Student: The target is a restriction endonuclease from Phyllobacteriaceae.

Target sequence: MCIQTLRRAAALKQNFCCWYCDFQMWERNCEEFARKHNISVGEAKRFQCTAEHLIARRDGGTDIASNIVAACLFCNRTRHRMPSALTHKRYRHRVSRAIRKKKWHPSSIHAALGGVCR

Starting minibinder sequence: NEDEEEHENETPEQKALRDEFWVILAILVEQAQDEGDQEMFKTLAELAEALGLPGHKRAVERAAQQ

A model of the two together, with the target as the first chain:
């Protein structure tokens, strides 16, 4: 099974909302996403839909549907810059708290996209 | 996620079928988008409804609008 197929299945299931921050993601057209949400192309790149391993490959995670979710590029990259101690569940909780405080993304992004998936 | 919450009394076999249908939809929705096949979106939405899969139906309908 191709990982991009698993990513797309997860994204469909998630209504193209990021698994961690719950913001809308794009799959194919960054420029269209930027126009739709009235943000810059640079800002829109944060929301590229990516395949996220809940259990990282280095920790024994595999490319199966139960281990693949769709996460925006920013959340995916930010998790993997952190020390390896954070599980996906603890990371999701941390992101949730930061989202509620509007501190996860820049203020302009929270203003433009906040609440769209809800 | 919404799909998990809607199916509380589901058997393991029903869950496996529902999960496999997400993968099938990912393939067919991509093909329908690439080909501009609006009738396929309608067919897939009707199939999801007939199978009692409201989350799948919503996903197809949203994909058709993109």

Tutor: Every structure and effect on binding here comes from a prediction, so treat each as a plausible guess rather than a measurement.

Student: What does the substitution G55R in the binder do?

Tutor: It is predicted to weaken binding. G55, in the binder's fourth helix, has no lasting contact with the target, and the arginine only grazes the target's K13. The binder's N1 also loses touch with that lysine. A positive side chain near another, with little contact to compensate, may be a poor trade. The starting sequence remains the working design.

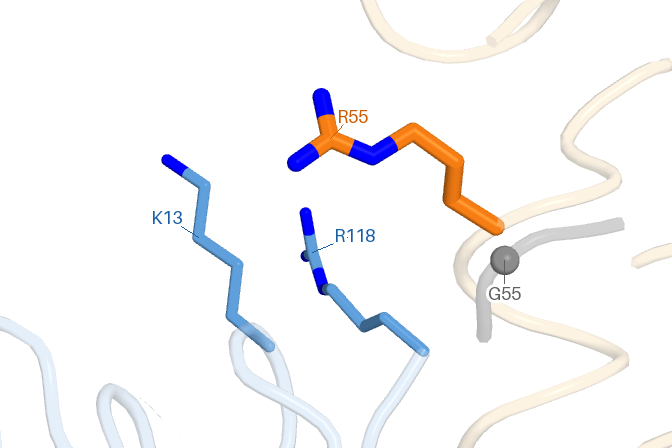
G55R near the target's K13 and R118, with the old side chain in gray, the new one in orange and target residues in blue. These views use one predicted model apiece and draw its polar contacts as dashes; a bond that most other predictions lack is treated as absent in the text.

Student: What about I27L, in the second helix?

Tutor: The modelled interaction gets weaker, so I27 stays. Both side chains rest against the target's T5. The binder gains some contacts elsewhere, including with the target's L12, but its D19 loses a salt bridge to the target's K13. Moving the side chain's branch point may subtly change how the helix sits.

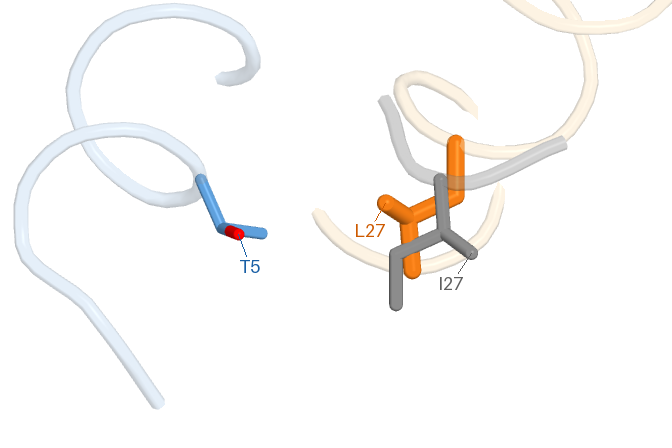
I27L beside the target's T5.

Student: And W22Y, in the same helix?

Tutor: That is predicted to stabilize the complex, and it enters the working design. Tyrosine lies against the target's L12 and K13, as tryptophan does. Elsewhere, the binder's Q33 gains a hydrogen bond to the target's R28, and its R62 one to the backbone of the target's N15, though E30's salt bridge to R28 goes. The smaller ring may let the helices settle better while still covering the leucine and the lysine's hydrocarbon stem.

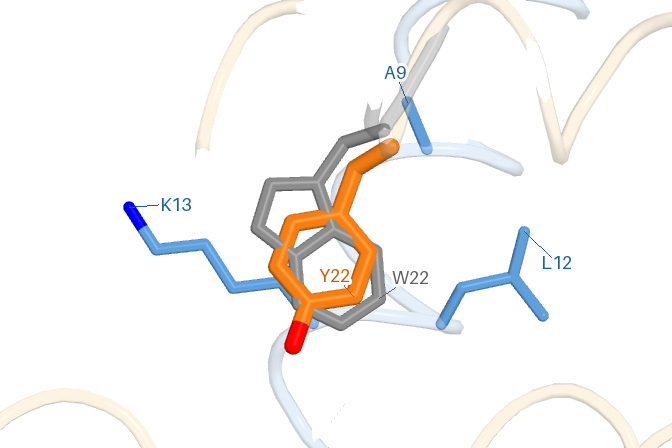
W22Y with the target's A9, L12 and K13.

Student: How does A59G fare, in the fourth helix?

Tutor: The modelled interaction gets much weaker, and we keep alanine. Its methyl group touches the target's L12. Glycine gives that up for a backbone hydrogen bond to the target's N15, and the binder shifts position. The methyl probably fills a small hydrophobic space, and glycine also tends to loosen helices.

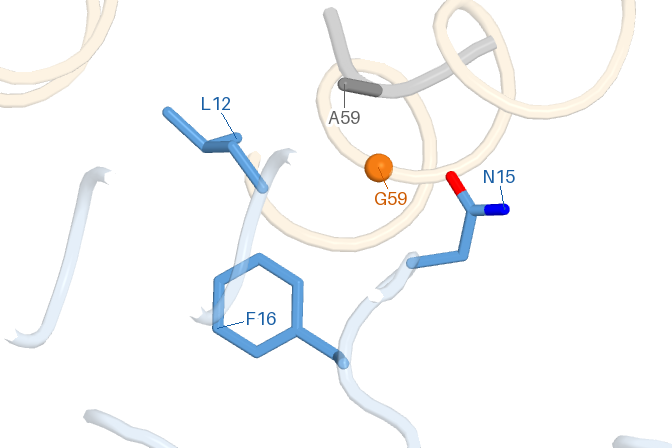
A59G among the target's L12, N15 and F16.

Student: Suppose a trial combines D19I, V23I and A63Y.

Tutor: Together they are predicted to destabilize the complex greatly, and none is kept. I19 trades the aspartate's salt bridge for a glancing contact with the target's K13. I23 extends from the target's M1 to A9, and Y63 from its F16 to R8 and L12. More contact is no guarantee of a better fit. The lost charge pair or the bulky tyrosine could be responsible, but the trial cannot separate them.

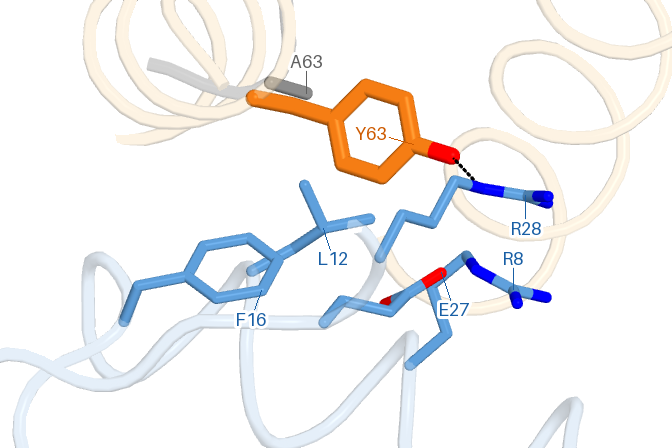
A63Y with the target's R8, L12, F16, E27 and R28.

Student: What happens with Q33H?

Tutor: Predicted binding strengthens, so H33 joins Y22 in the working design. In the second helix, glutamine hydrogen-bonds to the target's R8 and R28. Histidine drops those bonds but stays against R28, perhaps because a flat ring suits arginine's flat end. The binder's E30 regains its salt bridge to R28, while its V29 and R58 meet the target's R8 and N15, respectively.

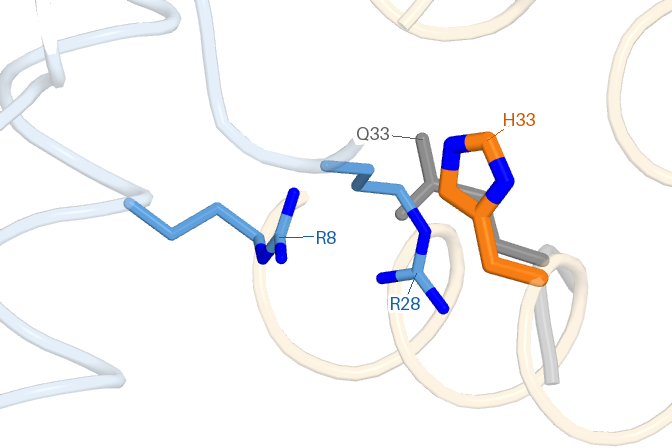
Q33H near the target's R8 and R28.

Student: What does A59M do?

Tutor: It is predicted to weaken binding sharply and is dropped. The model cannot place this binder reliably, so there are no new contacts to interpret. My inference is that the space beside the target's L12 admits alanine but is too tight for methionine.

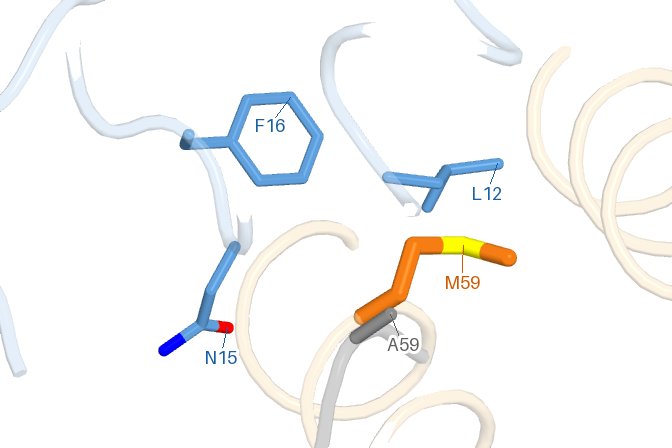
A59M laid onto the working design's pose, with the target's L12, N15 and F16.

Student: And going back with Y22W?

Tutor: The modelled complex becomes far less stable, so tyrosine stays. Tryptophan still touches the target's L12 and K13, but the binder's V29 and R58 lose their contacts with the target's R8 and N15. As in the earlier comparison, the larger ring may keep the rest of the binder from seating well.

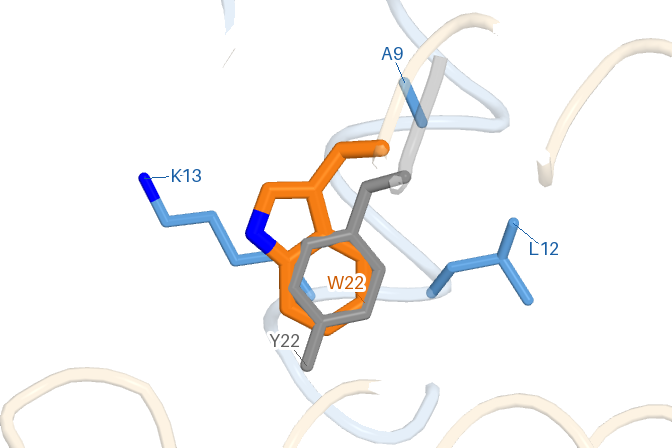
Y22W alongside the target's A9, L12 and K13.

Student: What does A59G do now that H33 is present?

Tutor: Again the predicted interaction is much weaker, and A59 remains. Glycine once more exchanges contact with the target's L12 for a backbone hydrogen bond to its N15. The binder's L25 and V29 now reach L12, but apparently cannot replace a methyl group in that particular spot.

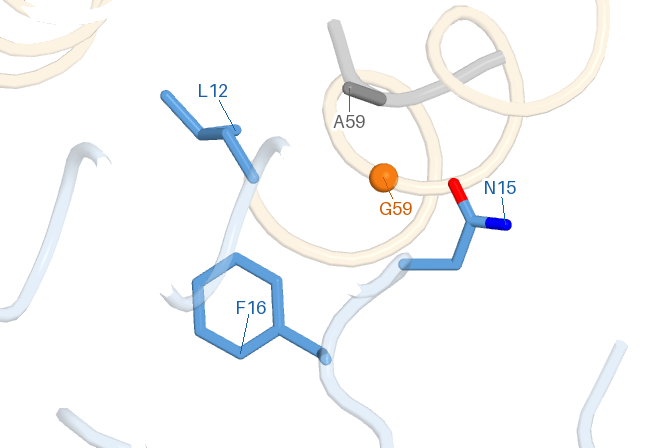
A59G with the target's L12, N15 and F16.

Student: How about its neighbor, with R58K?

Tutor: Predicted binding is essentially unchanged, and the working design keeps arginine. Lysine lies against the target's N15 just as arginine does, although the binder's V29 loses contact with the target's R8. Either long, positive side chain seems adequate in this setting.

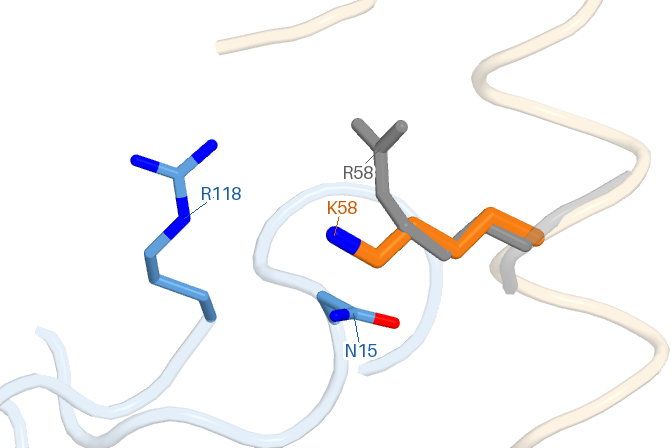
R58K near the target's N15 and R118.

Student: What comes of Y22Q, A59W and Q66Y together?

Tutor: They are predicted to destabilize the complex severely, and all are discarded. No dependable binding arrangement emerges. The trial removes the ring beside the target's L12 and K13, puts a very large residue in alanine's place, and replaces the binder's terminal glutamine, which touches the target's F16 and hydrogen-bonds to its E27 backbone. Crowding at 59 would fit the methionine result, but any of them could contribute.

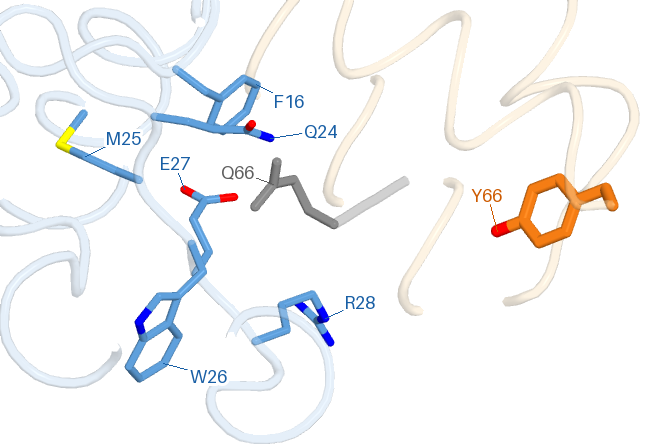
Q66Y laid onto the working design's pose, with the target's F16, M25, W26 and E27.

Student: What about I27Q?

Tutor: The modelled interaction weakens, so isoleucine is retained. Here I27 only brushes the target's T5, and glutamine only brushes its M1 and T5. The binder's E30 loses its salt bridge to the target's R28. Since leucine also falls short, isoleucine's shape may matter, though such light contacts explain little.

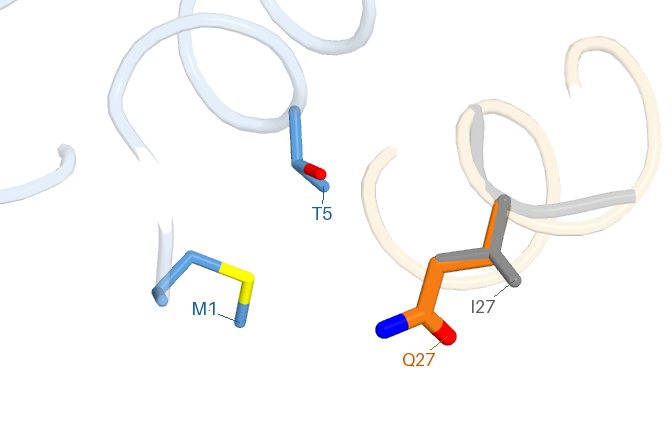
I27Q near the target's M1 and T5.

Student: And H33Q with M40F and H56M?

Tutor: That set is predicted to weaken binding and is not carried forward. Q33 hydrogen-bonds to the target's R28, yet the binder's E30 salt bridge and V29 contact, both gained with histidine, disappear. Positions 40 and 56, in the third and fourth helices, have no steady target contact before or after. Losing histidine is a plausible cause, but effects on the binder's own fold remain possible.

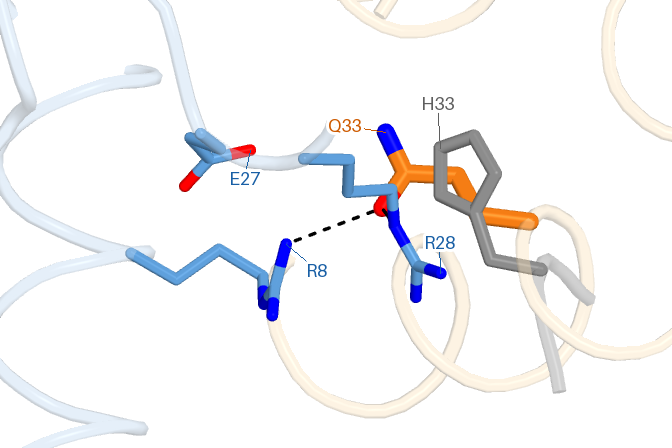
H33Q with the target's R8, E27 and R28.

Student: What about V23I, G55R and H56M in one trial?

Tutor: The modelled interaction gets stronger, and all three enter the working design. I23 keeps valine's contact with the target's M1, and M56 stays clear of the target. R55 hydrogen-bonds to the backbone of the target's K13, where glycine offers no contact. The binder's R58 and R62 also engage the target's terminal R118, and its L25 meets the target's L12.

Each substitution has appeared in a variant with weaker predicted binding, so context seems to matter. R55's new bond is an attractive explanation, but no variant isolates it in this design.

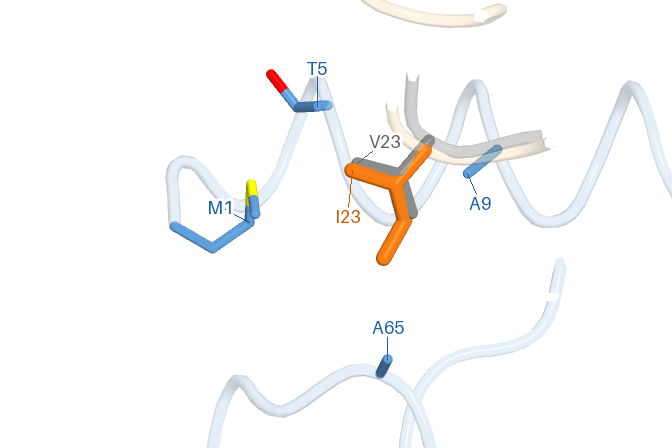
V23I with the target's M1, T5, A9 and A65.

Student: What does Q66R do at the binder's end?

Tutor: It is predicted to destabilize the complex markedly, so Q66 stays. Arginine still touches the target's F16, but leaves its E27 and hydrogen-bonds to the backbone of its M25 instead. The binder's R58 also stops lying against the target's R118. Glutamine's shorter reach probably suits this loop better.

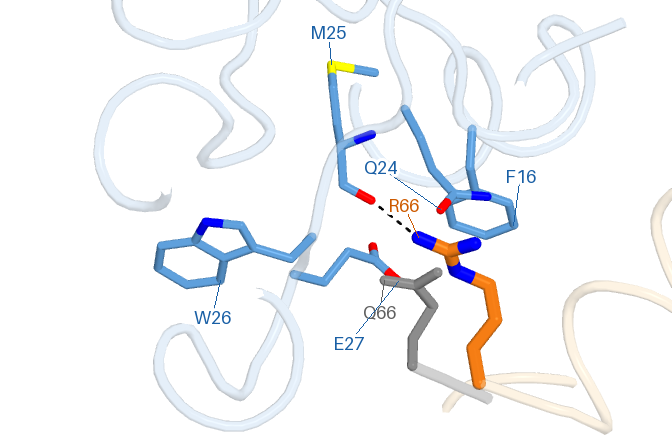
Q66R beside the target's F16, M25, W26 and E27.

Student: How do R18S, E35Q and A59G fare together?

Tutor: Predicted binding is weaker, and the working design stands. S18 removes a positive charge near the target's K13, which should in principle help, while position 35 has no steady target contact either way. G59 again swaps the target's L12 for a backbone bond to its N15. Given glycine's results alone, it is the likeliest cause.

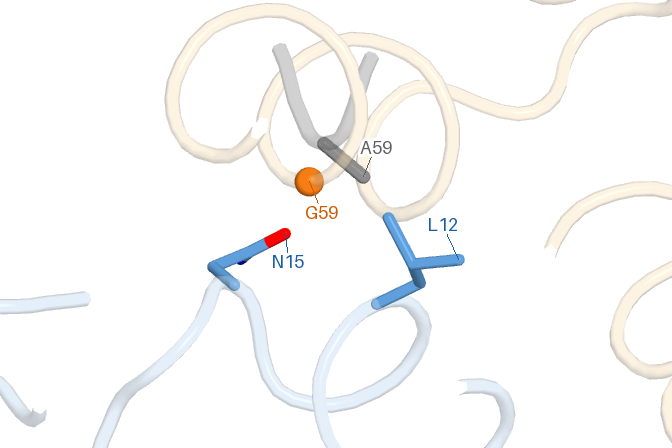
A59G next to the target's L12 and N15.

Student: And D19G, R58L and A59R?

Tutor: The modelled interaction gets far weaker, so none is adopted. The binder's placement becomes too uncertain to read contacts from. Glycine cannot form D19's salt bridge to the target's K13, leucine cannot supply R58's hydrogen bond to the backbone of the target's R118, and R59 brings bulk and charge to the spot beside the target's L12. All are plausible costs, with unknown shares.

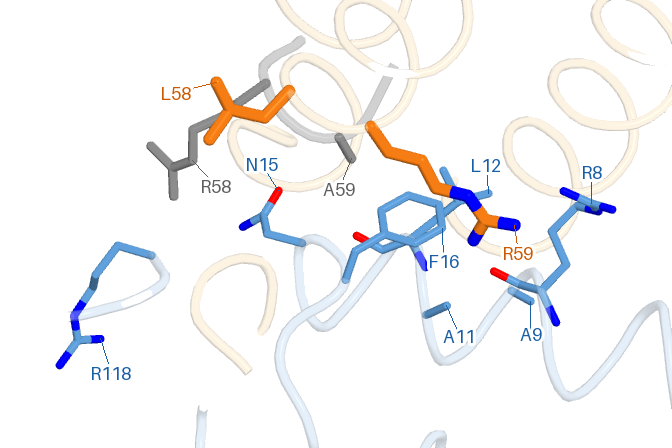
A59R and R58L laid onto the working design's pose, with target residues including L12, N15, F16 and R118.

Student: What happens with R62W?

Tutor: It is predicted to weaken binding, and arginine stays. From the fourth helix, R62 hydrogen-bonds to the backbone at the target's N15 and R118 and lies against its N15 and F16. Tryptophan keeps only the F16 contact, while the binder's A63 and Q66 lose theirs. The ring seems to displace its neighbors without replacing arginine's bonds.

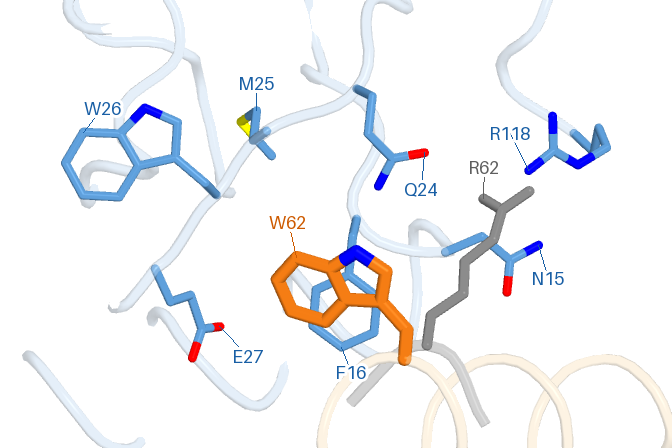
R62W with target residues including N15, F16 and R118.

Student: What about F21L, in the second helix?

Tutor: The predicted stability of the complex hardly changes, and F21 is kept. Neither residue makes steady contact with the target, which probably explains the tolerance. The binder's R58 stops resting against the target's R118, at no evident cost.

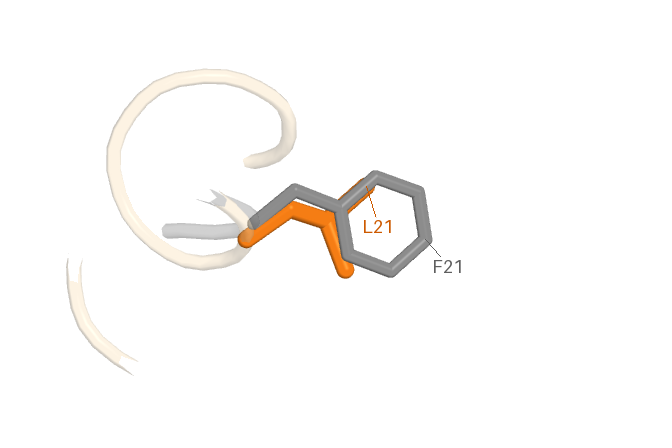
F21L, with no target residue close enough to be drawn.

Student: Which design comes out best overall?

Tutor: The one carrying W22Y, V23I, Q33H, G55R and H56M. Its interface is confidently modelled, and it is predicted to bind far more strongly than the starting design.

Final sequence: NEDEEEHENETPEQKALRDEFYIILAILVEQAHDEGDQEMFKTLAELAEALGLPRMKRAVERAAQQ

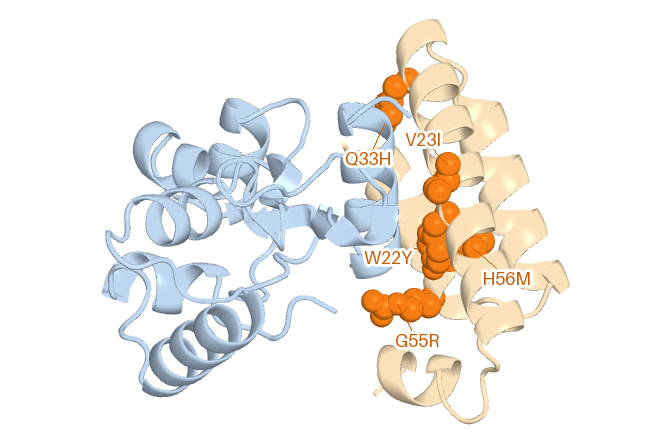
The final complex, with the target in pale blue, the binder in pale orange and side chains that differ from the start as orange spheres.

Student: So what does this target want from a binder?

Tutor: The predictions favor a close fit around the target's L12 and K13, with tyrosine at binder position 22 and alanine at 59. Along the second helix, L25, A26, I23 and I27 add nonpolar contacts with the target's first helix and M1, D19 pairs with its K13, and histidine at 33 lies against its R28.

Along the fourth helix and tail, they favor hydrogen bonds to the target's backbone: R55 to K13, R58 to R118, R62 to N15 and R118, and Q66 to E27, with A63 beside the target's F16. Support for I23, R55 and M56 comes only as a group. Leucine is tolerated at 21, as is lysine at 58, though that comparison predates the R118 bond.

Above all, the predictions argue against glycine or bulky residues at 59, tryptophan at 22 and arginine at 66. They also disfavor tryptophan at 62 and leucine or glutamine at 27.